Editing a minibinder against a Chelatococcus CENP-V/GFA protein

The target, a CENP-V/GFA domain-containing protein from Chelatococcus: MADERRHVASGGCQCGAVRYAVYGEPFGPSICWCRMCQKATGGLFGAFVAVNDDDLVWTRGEPSRFRSSEAAERGFCSACGTPLFYRYRGGHRYAMTAGSFDEPTRWPPERQLVPENRPAFAAELVRLEEVPTNSWQNDPEAFASRQHPDRDTERWP

The starting minibinder, 89 residues long: GIFDTLLDTFYFMALMMMAPVKEVEEAKRKLREIVDELEDEGASEEEIFEKMLEGVRELLEDILSEEDVEEILSVLAFIFRDMVEERNQ

Here is the predicted structure of the unmutated complex.
Amino acid sequence: MADERRHVASGGCQCGAVRYAVYGEPFGPSICWCRMCQKATGGLFGAFVAVNDDDLVWTRGEPSRFRSSEAAERGFCSACGTPLFYRYRGGHRYAMTAGSFDEPTRWPPERQLVPENRPAFAAELVRLEEVPTNSWQNDPEAFASRQHPDRDTERWP
Amino acid sequence: GIFDTLLDTFYFMALMMMAPVKEVEEAKRKLREIVDELEDEGASEEEIFEKMLEGVRELLEDILSEEDVEEILSVLAFIFRDMVEERNQ
Repeated sequence: MADERRHVASGGCQCGAVRYAVYGEPFGPSICWCRMCQKATGGLFGAFVAVNDDDLVWTRGEPSRFRSSEAAERGFCSACGTPLFYRYRGGHRYAMTAGSFDEPTRWPPERQLVPENRPAFAAELVRLEEVPTNSWQNDPEAFASRQHPDRDTERWP
Repeated sequence: GIFDTLLDTFYFMALMMMAPVKEVEEAKRKLREIVDELEDEGASEEEIFEKMLEGVRELLEDILSEEDVEEILSVLAFIFRDMVEERNQ
């Protein structure tokens, strides 16, 4: 059935095989420096925004799942590897990865967890030497992305 | 053990729900005391679990929404049952 609530956001994996739509305001935006989040996302931290089950609809495909601890499982796309969520077993919420939203910066983090595992250089990251993309790119076709666009599509590719 | 897992789960869930850190830490400490006291008295795991859930509800009702508290209770109940069932197989 079509969802009568207002669409708030959409997202999905890089390849477009798994997509979702959100029909309620996401909440609790946070980052986590724990080792499991580092492994799961391939970055130095995981970034998440919570969504109630009733607000989230899988609009294309289904995520694969890994039971990462007694308490939790993680969802991802088995075709491209994009991490999509963290979820407590027996719960009714998803912690969606911020980077899987079509607008990944819409909910700035409000809390960071496990700060004792944050690398000392984290405070200096924004001061690293900057190399803008357009200053060195001569062939746009060589770098054309094959990822799903940041919007809903009826099919992909 | 089971109750270490449940206490850690409670703790991190409450923090992800943006509960004040100092209040969550105090709640965890009080819940630890409840678990330890009942274990010393020889209470069954089922009795300890039920008292733990009562404690979670009481300690968090004034700092998290009813919806958030029910979410924590649902997760703790699932994990407790799952871990007990796994041991009995």

The site combined target strands carrying R67, Y86, Y88, R93, R111 and L113 with loops carrying G28, E70, A71 and R89 to H92. The binder's helix 1 and the following loop lay against target Y88, L113 and R111. Its helix 4 ran from target R93, along the glycine-rich loop, to target R67.

All structures and binding effects here were model predictions, and experiments might show something different. Each variant was made from the best design so far, the incumbent, and compared with it. Edits always refer to the binder.

With D68->H, I79->M and D82->L, the predicted interface was far less stable. The variant could not be placed reliably, so only the old contacts offered clues. Binder D68 had formed a salt bridge with target R93, D82 had bridged target R67 and R89, and I79 had rested on target A71. Removing acids from both ends of an arginine-rich surface plausibly cost the most.

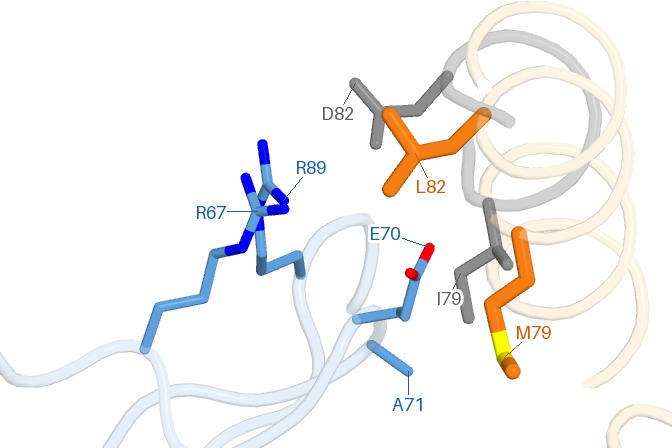
D82->L and I79->M near target R67, E70, A71 and R89, with old side chains gray, new ones orange and target residues blue. Here and below, any dashes link polar atoms that lie close in one sampled model; the description keeps to bonds found in a majority of the models.

After M18->I, E71->Q and D82->N, predicted affinity fell sharply, and the binding position was uncertain. Binder M18 had lain against target G28 and R111, while E71 had hydrogen-bonded to the backbone and side chain of target H92. Amides keep roughly the shape of the acids they replace, which suggested that charge mattered, though the methionine edit might have contributed.

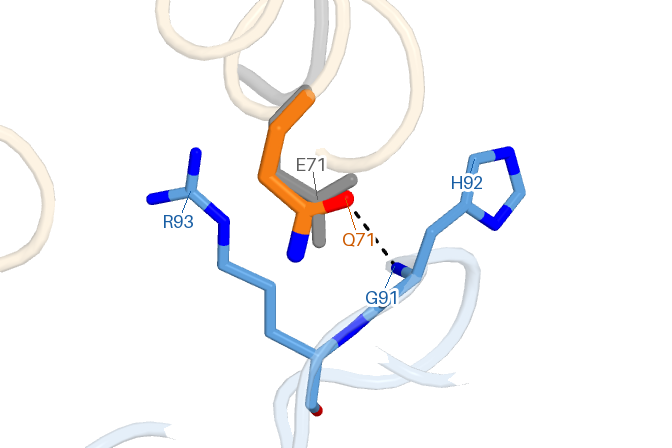
E71->Q beside target G91, H92 and R93.

Owing to M16->Q and E70->R, the modelled interaction was reinforced. Binder Q16 kept the methionine's contacts with target Y88 and L113 and added hydrogen bonds to target Y86 and Y88. A polar tip on a flexible stem seemed to suit tyrosines, which offer both rings and hydroxyls. Binder position 70 had no lasting contact before or after, although M83 now met target E70. Both edits were carried forward.

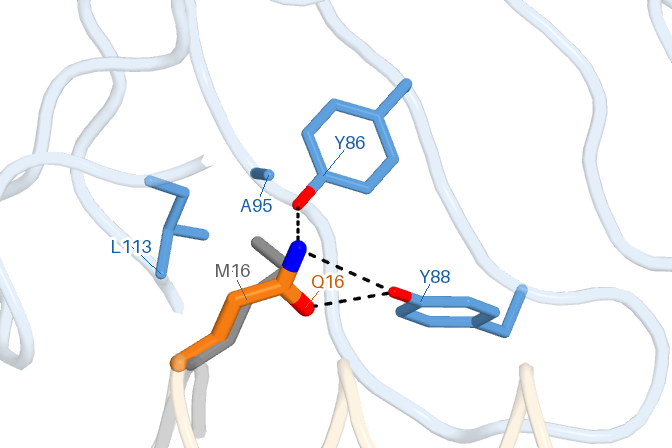
M16->Q among target Y86, Y88, A95 and L113.

The predicted effect of M13->K, V75->M and F78->I was much weaker binding. No dependable arrangement emerged. Binder M13 and V75 had both leaned on target Y88, and F78 had covered target R89 and G90. Adding charge, lengthening a side chain and removing a ring all at once may have spoiled this close fit.

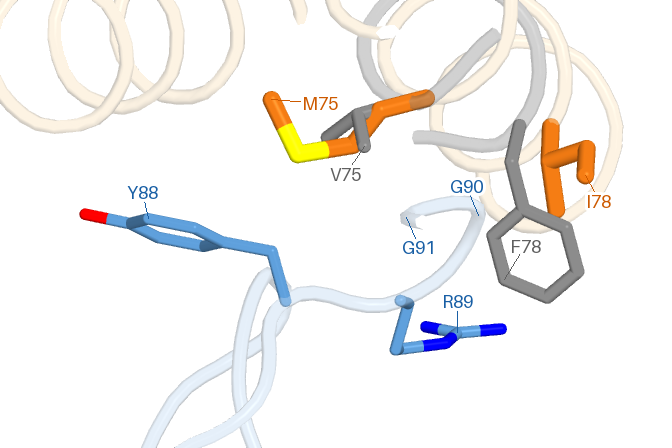
V75->M and F78->I beside target Y88, R89, G90 and G91.

Following L15->I and D68->E, the interface was predicted to be less stable. Binder I15 kept the backbone hydrogen bond to target R111 and the contact with L113, and binder F12 gained contacts with target L113 and V114. However, E68 only grazed target R93, where the aspartate had made a salt bridge. I inferred that the right charge also needed the right reach.

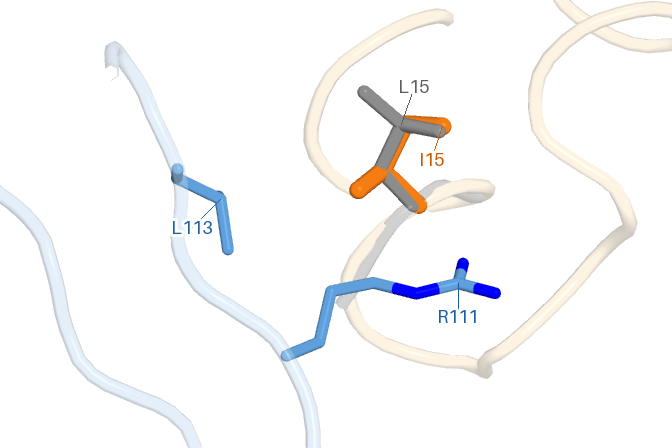
L15->I next to target R111 and L113.

With E71->L, V75->E and F78->S, predicted affinity dropped steeply, and the model could not settle on a placement. Leucine could not supply binder E71's hydrogen bonds to target H92, glutamate put a charge where valine had met target Y88, and serine offered little surface to target R89 and G90. Any of these could have been responsible.

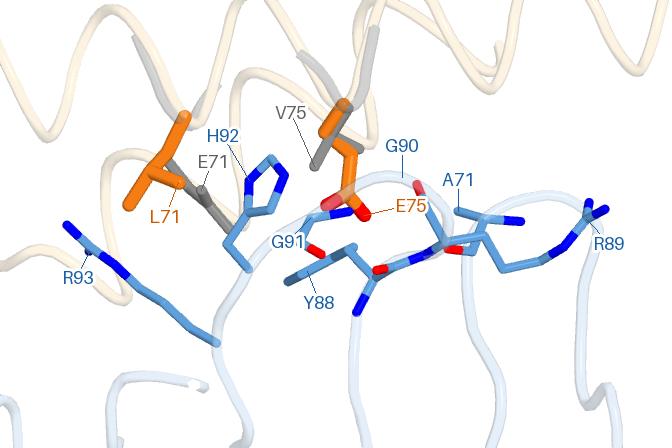
E71->L and V75->E, laid onto the earlier design's pose, near target A71 and Y88 to R93.

Due to T5->V and I79->V, the predicted interaction was strengthened. Binder V5 settled against target E70, which the threonine had only brushed. V79 kept its contact with target A71 despite being a carbon smaller, and binder T9 now reached that alanine too. The smaller side chain may have allowed a closer approach, but neither edit was tested alone. This variant became the incumbent.

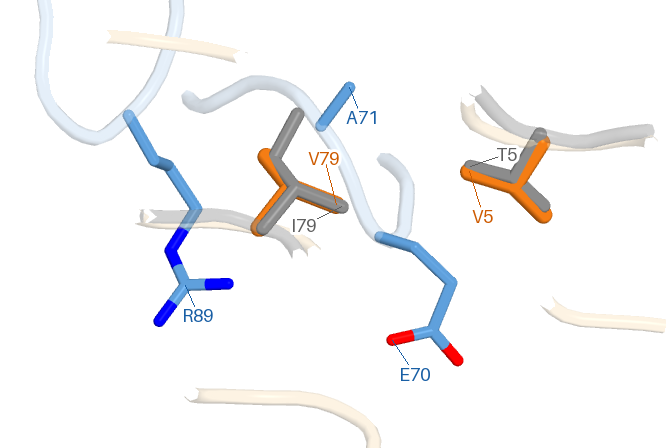
I79->V and T5->V around target E70, A71 and R89.

The predicted effect of M13->F and E86->K was weaker binding. Binder F13 still lay against target Y88. K86 gained a salt bridge with target E70, but gave up the one with target R67 and brought positive charge near both R67 and R89. Binder E71 also lost a hydrogen bond to the target R93 backbone. The arginines apparently outweighed the neighboring glutamate.

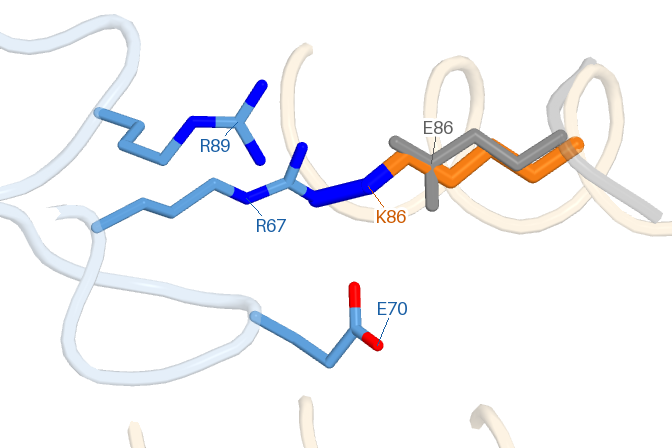
E86->K near target R67, E70 and R89.

After E67->H, E71->Q and M83->R, the modelled interface was much less stable. Binder position 67 remained at the fringe, and R83 formed a salt bridge with target E70. Q71 retained a hydrogen bond to the target H92 backbone, but lost those to the H92 side chain and R93 backbone. Glutamine donates as well as accepts, so it probably could not reproduce the carboxylate's network.

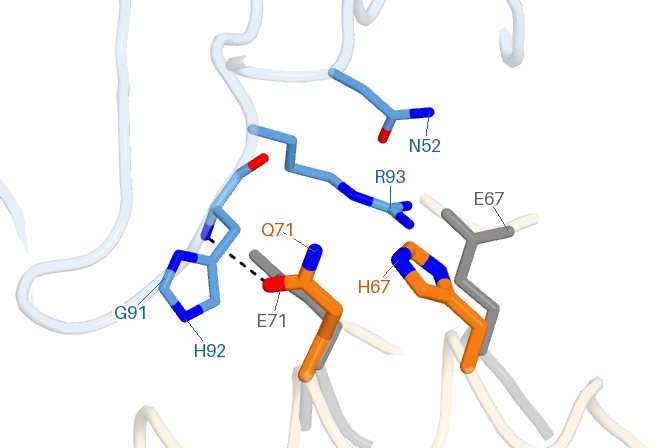
E71->Q and E67->H near target N52, G91, H92 and R93.

With F12->M, Q16->E and A19->G, predicted affinity improved. Binder M12 touched target L113, whereas the phenylalanine had touched V114. E16 kept the hydrogen bond to target Y88 and the contacts with Y88 and L113, and G19 kept the backbone bond to target R111. A charged acceptor might hold the tyrosine hydroxyl better, but such similar contacts did not really explain the gain. All three edits entered the incumbent.

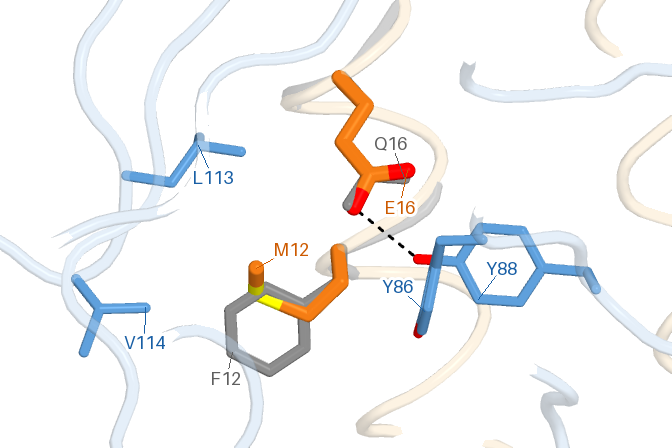
Q16->E and F12->M beside target Y86, Y88, L113 and V114.

Because of E16->K and M18->G, the modelled interaction was undermined. Binder K16 still touched target L113 but lost target Y88, and lysine could not stand in as a hydrogen-bond acceptor. G18 made a backbone hydrogen bond to target R111, but lacked the side chain that had covered target G28 and R111. Both losses plausibly counted.

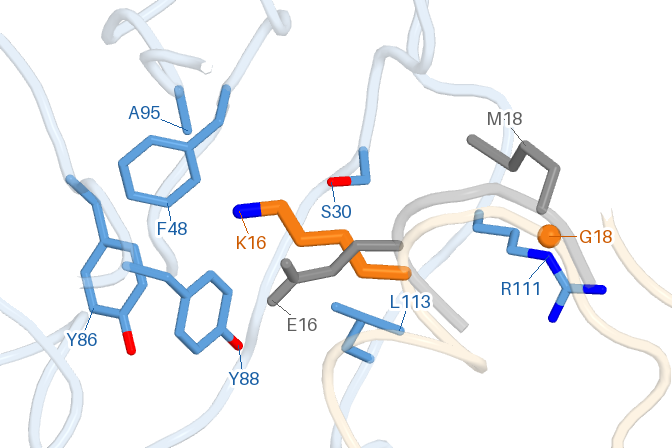
E16->K and M18->G with target S30, Y86, Y88, R111 and L113.

The computed result of M13->I, E67->R and E71->I was far weaker binding. Binder I13 stayed on target Y88, and R67 reached target N52. I71 still lay against target H92 and R93, but all the glutamate's hydrogen bonds were gone. Filling that space with a nonpolar group seemed a poor substitute for satisfying the loop's donors.

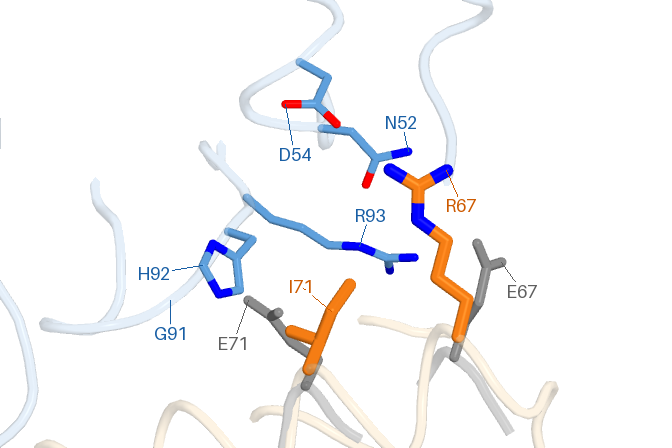
E71->I and E67->R near target N52, D54, G91, H92 and R93.

With L15->F, E67->L and E86->I, the predicted interface was far less stable, and the placement was too uncertain to read. Binder L15 had bonded to target R111 through its backbone, so any harm from phenylalanine was perhaps steric. E67 had hardly reached target R93, whereas removing E86 sacrificed a salt bridge with target R67.

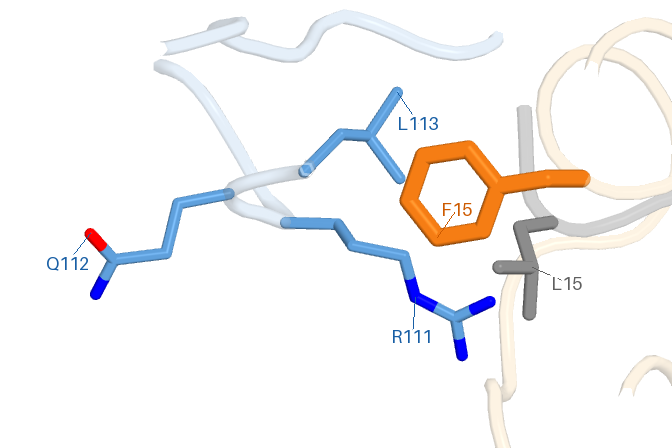
L15->F, laid onto the earlier design's pose, beside target R111, Q112 and L113.

After S74->Q, V79->Y and M83->L, predicted affinity worsened greatly, and the binder shifted. Its Y79 hydrogen-bonded to the backbone of target E70 and A71, but Q74 lost the serine's bond to target G90, and L83 lost target E70. In helix 1, T9 left target A71 and Y88, and M12 left target L113. The larger side chains at 74 and 79 probably pried the binder out of position.

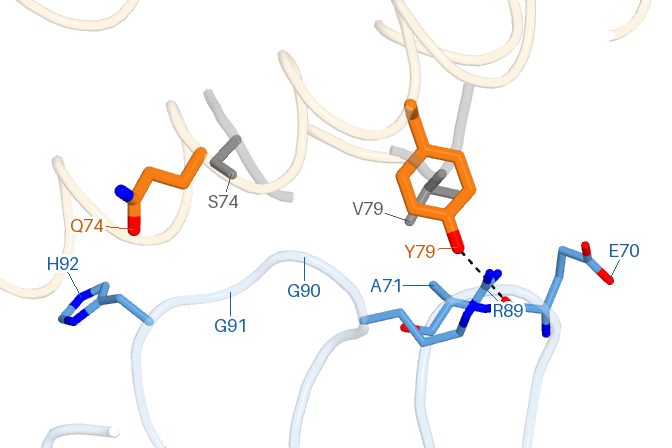
V79->Y and S74->Q against target E70, A71 and R89 to H92.

Owing to E16->D and V79->S, the modelled interaction was severely weakened. Binder D16 made a backbone bond to target R111 but lost target Y88 and L113, presumably being too short. S79 no longer held target A71. Binder M12, L15 and M18 also lost their links to target L113, R111 and G28, respectively.

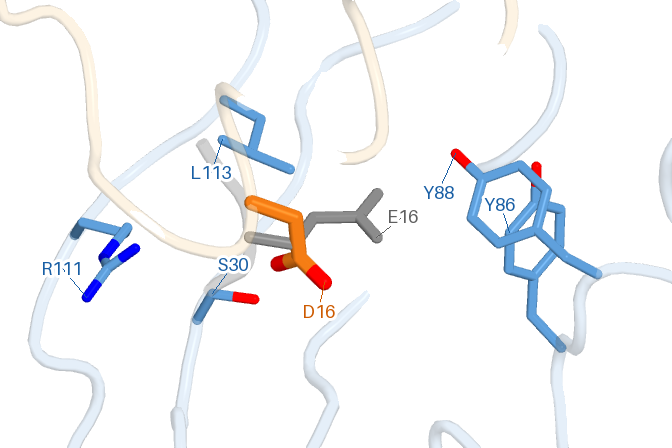
E16->D near target S30, Y86, Y88, R111 and L113.

The predicted effect of E16->I, D68->E and M83->K was much weaker binding. Binder I16 touched target Y88 and L113 but could not hydrogen-bond to the tyrosine, and the same neighboring contacts of M12, L15 and M18 disappeared. E68 again failed to bridge target R93. A new salt bridge from binder K83 to target E70 evidently did not compensate.

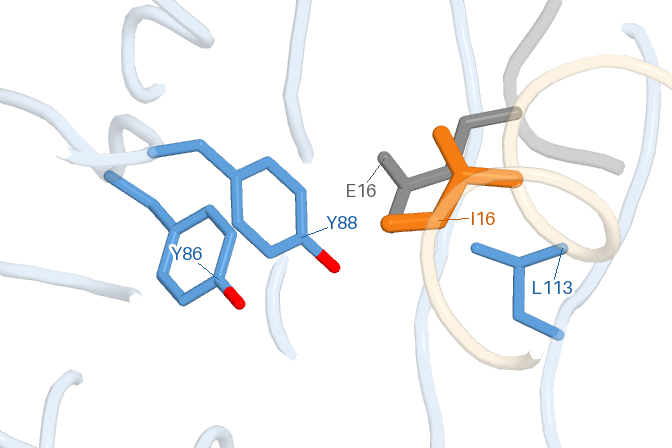
E16->I among target Y86, Y88 and L113.

Following L15->A and F78->N, the modelled interface was less stable. Binder A15 preserved the backbone bond to target R111. N78 stayed against target R89 and G90 and even bonded to the R89 backbone, but binder D82 lost its salt bridge with target R67. That loss, or the reduced nonpolar surface, may have outweighed the new bond.

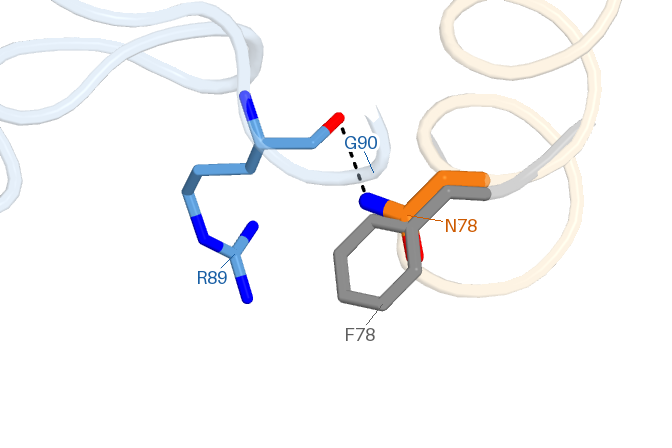
F78->N beside target R89 and G90.

With E16->K and E86->S, predicted affinity fell a long way, and the binder moved. Its K16 lay against target Y86 and Y88 without the hydrogen bond, and S86 gave up the salt bridge with target R67. Binder T9, M12 and L15 lost their holds on target Y88, L113 and R111. Removing an acid from each helix plausibly loosened the whole arrangement.

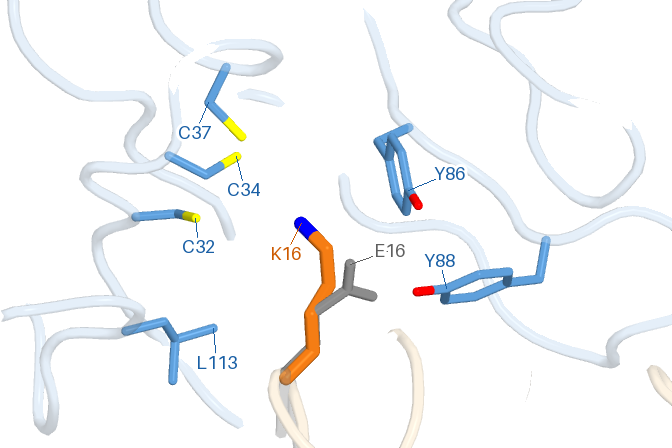
E16->K, with the old binder laid onto the new pose, near target Y86, Y88 and L113.

The best design carried T5->V, F12->M, M16->E, A19->G, E70->R and I79->V. It had a confidently modelled interface and was predicted to bind far better than the start.

Its sequence: GIFDVLLDTFYMMALEMMGPVKEVEEAKRKLREIVDELEDEGASEEEIFEKMLEGVRELLEDILSEEDVREILSVLAFVFRDMVEERNQ

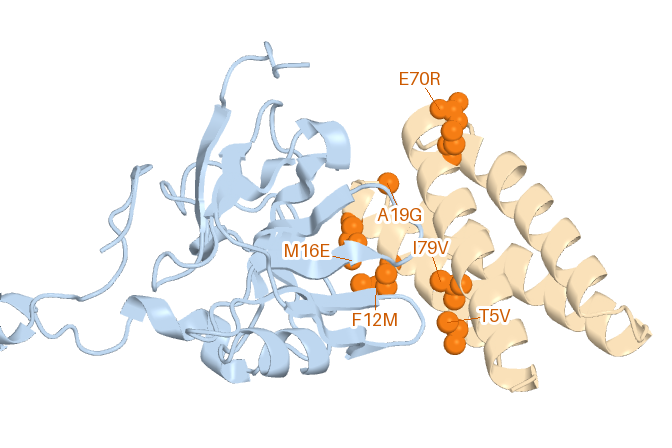
The final complex, with the target pale blue, the binder pale orange and side chains that differ from the start as orange spheres.

Because edits always came in groups, the preferences at single positions remained inferences. On helix 1, the predictions favored glutamate or glutamine at binder position 16, long enough to touch target L113 while hydrogen-bonding to Y88. Methionines at binder 12, 13 and 18 covered target L113, Y88 and G28, and the backbone at binder 15 and 19 held target R111.

On helix 4, they favored acids facing the target's donors and arginines: binder E71 at the H92 loop, the short D68 at R93, and D82 and E86 at R67, with D82 also reaching R89. Between these, they favored a close fit, with binder S74 bonding to target G90, V75 against target Y88, F78 over target R89 and G90, and a compact valine at 79 on target A71.

The changes to avoid, by these predictions, were neutralizing those acids, placing lysine, aspartate or isoleucine at binder 16, and adding bulk at 74 or 79. Basic residues at binder 83 or 86 did pair with target E70, but no variant carrying one was predicted to bind better than its incumbent.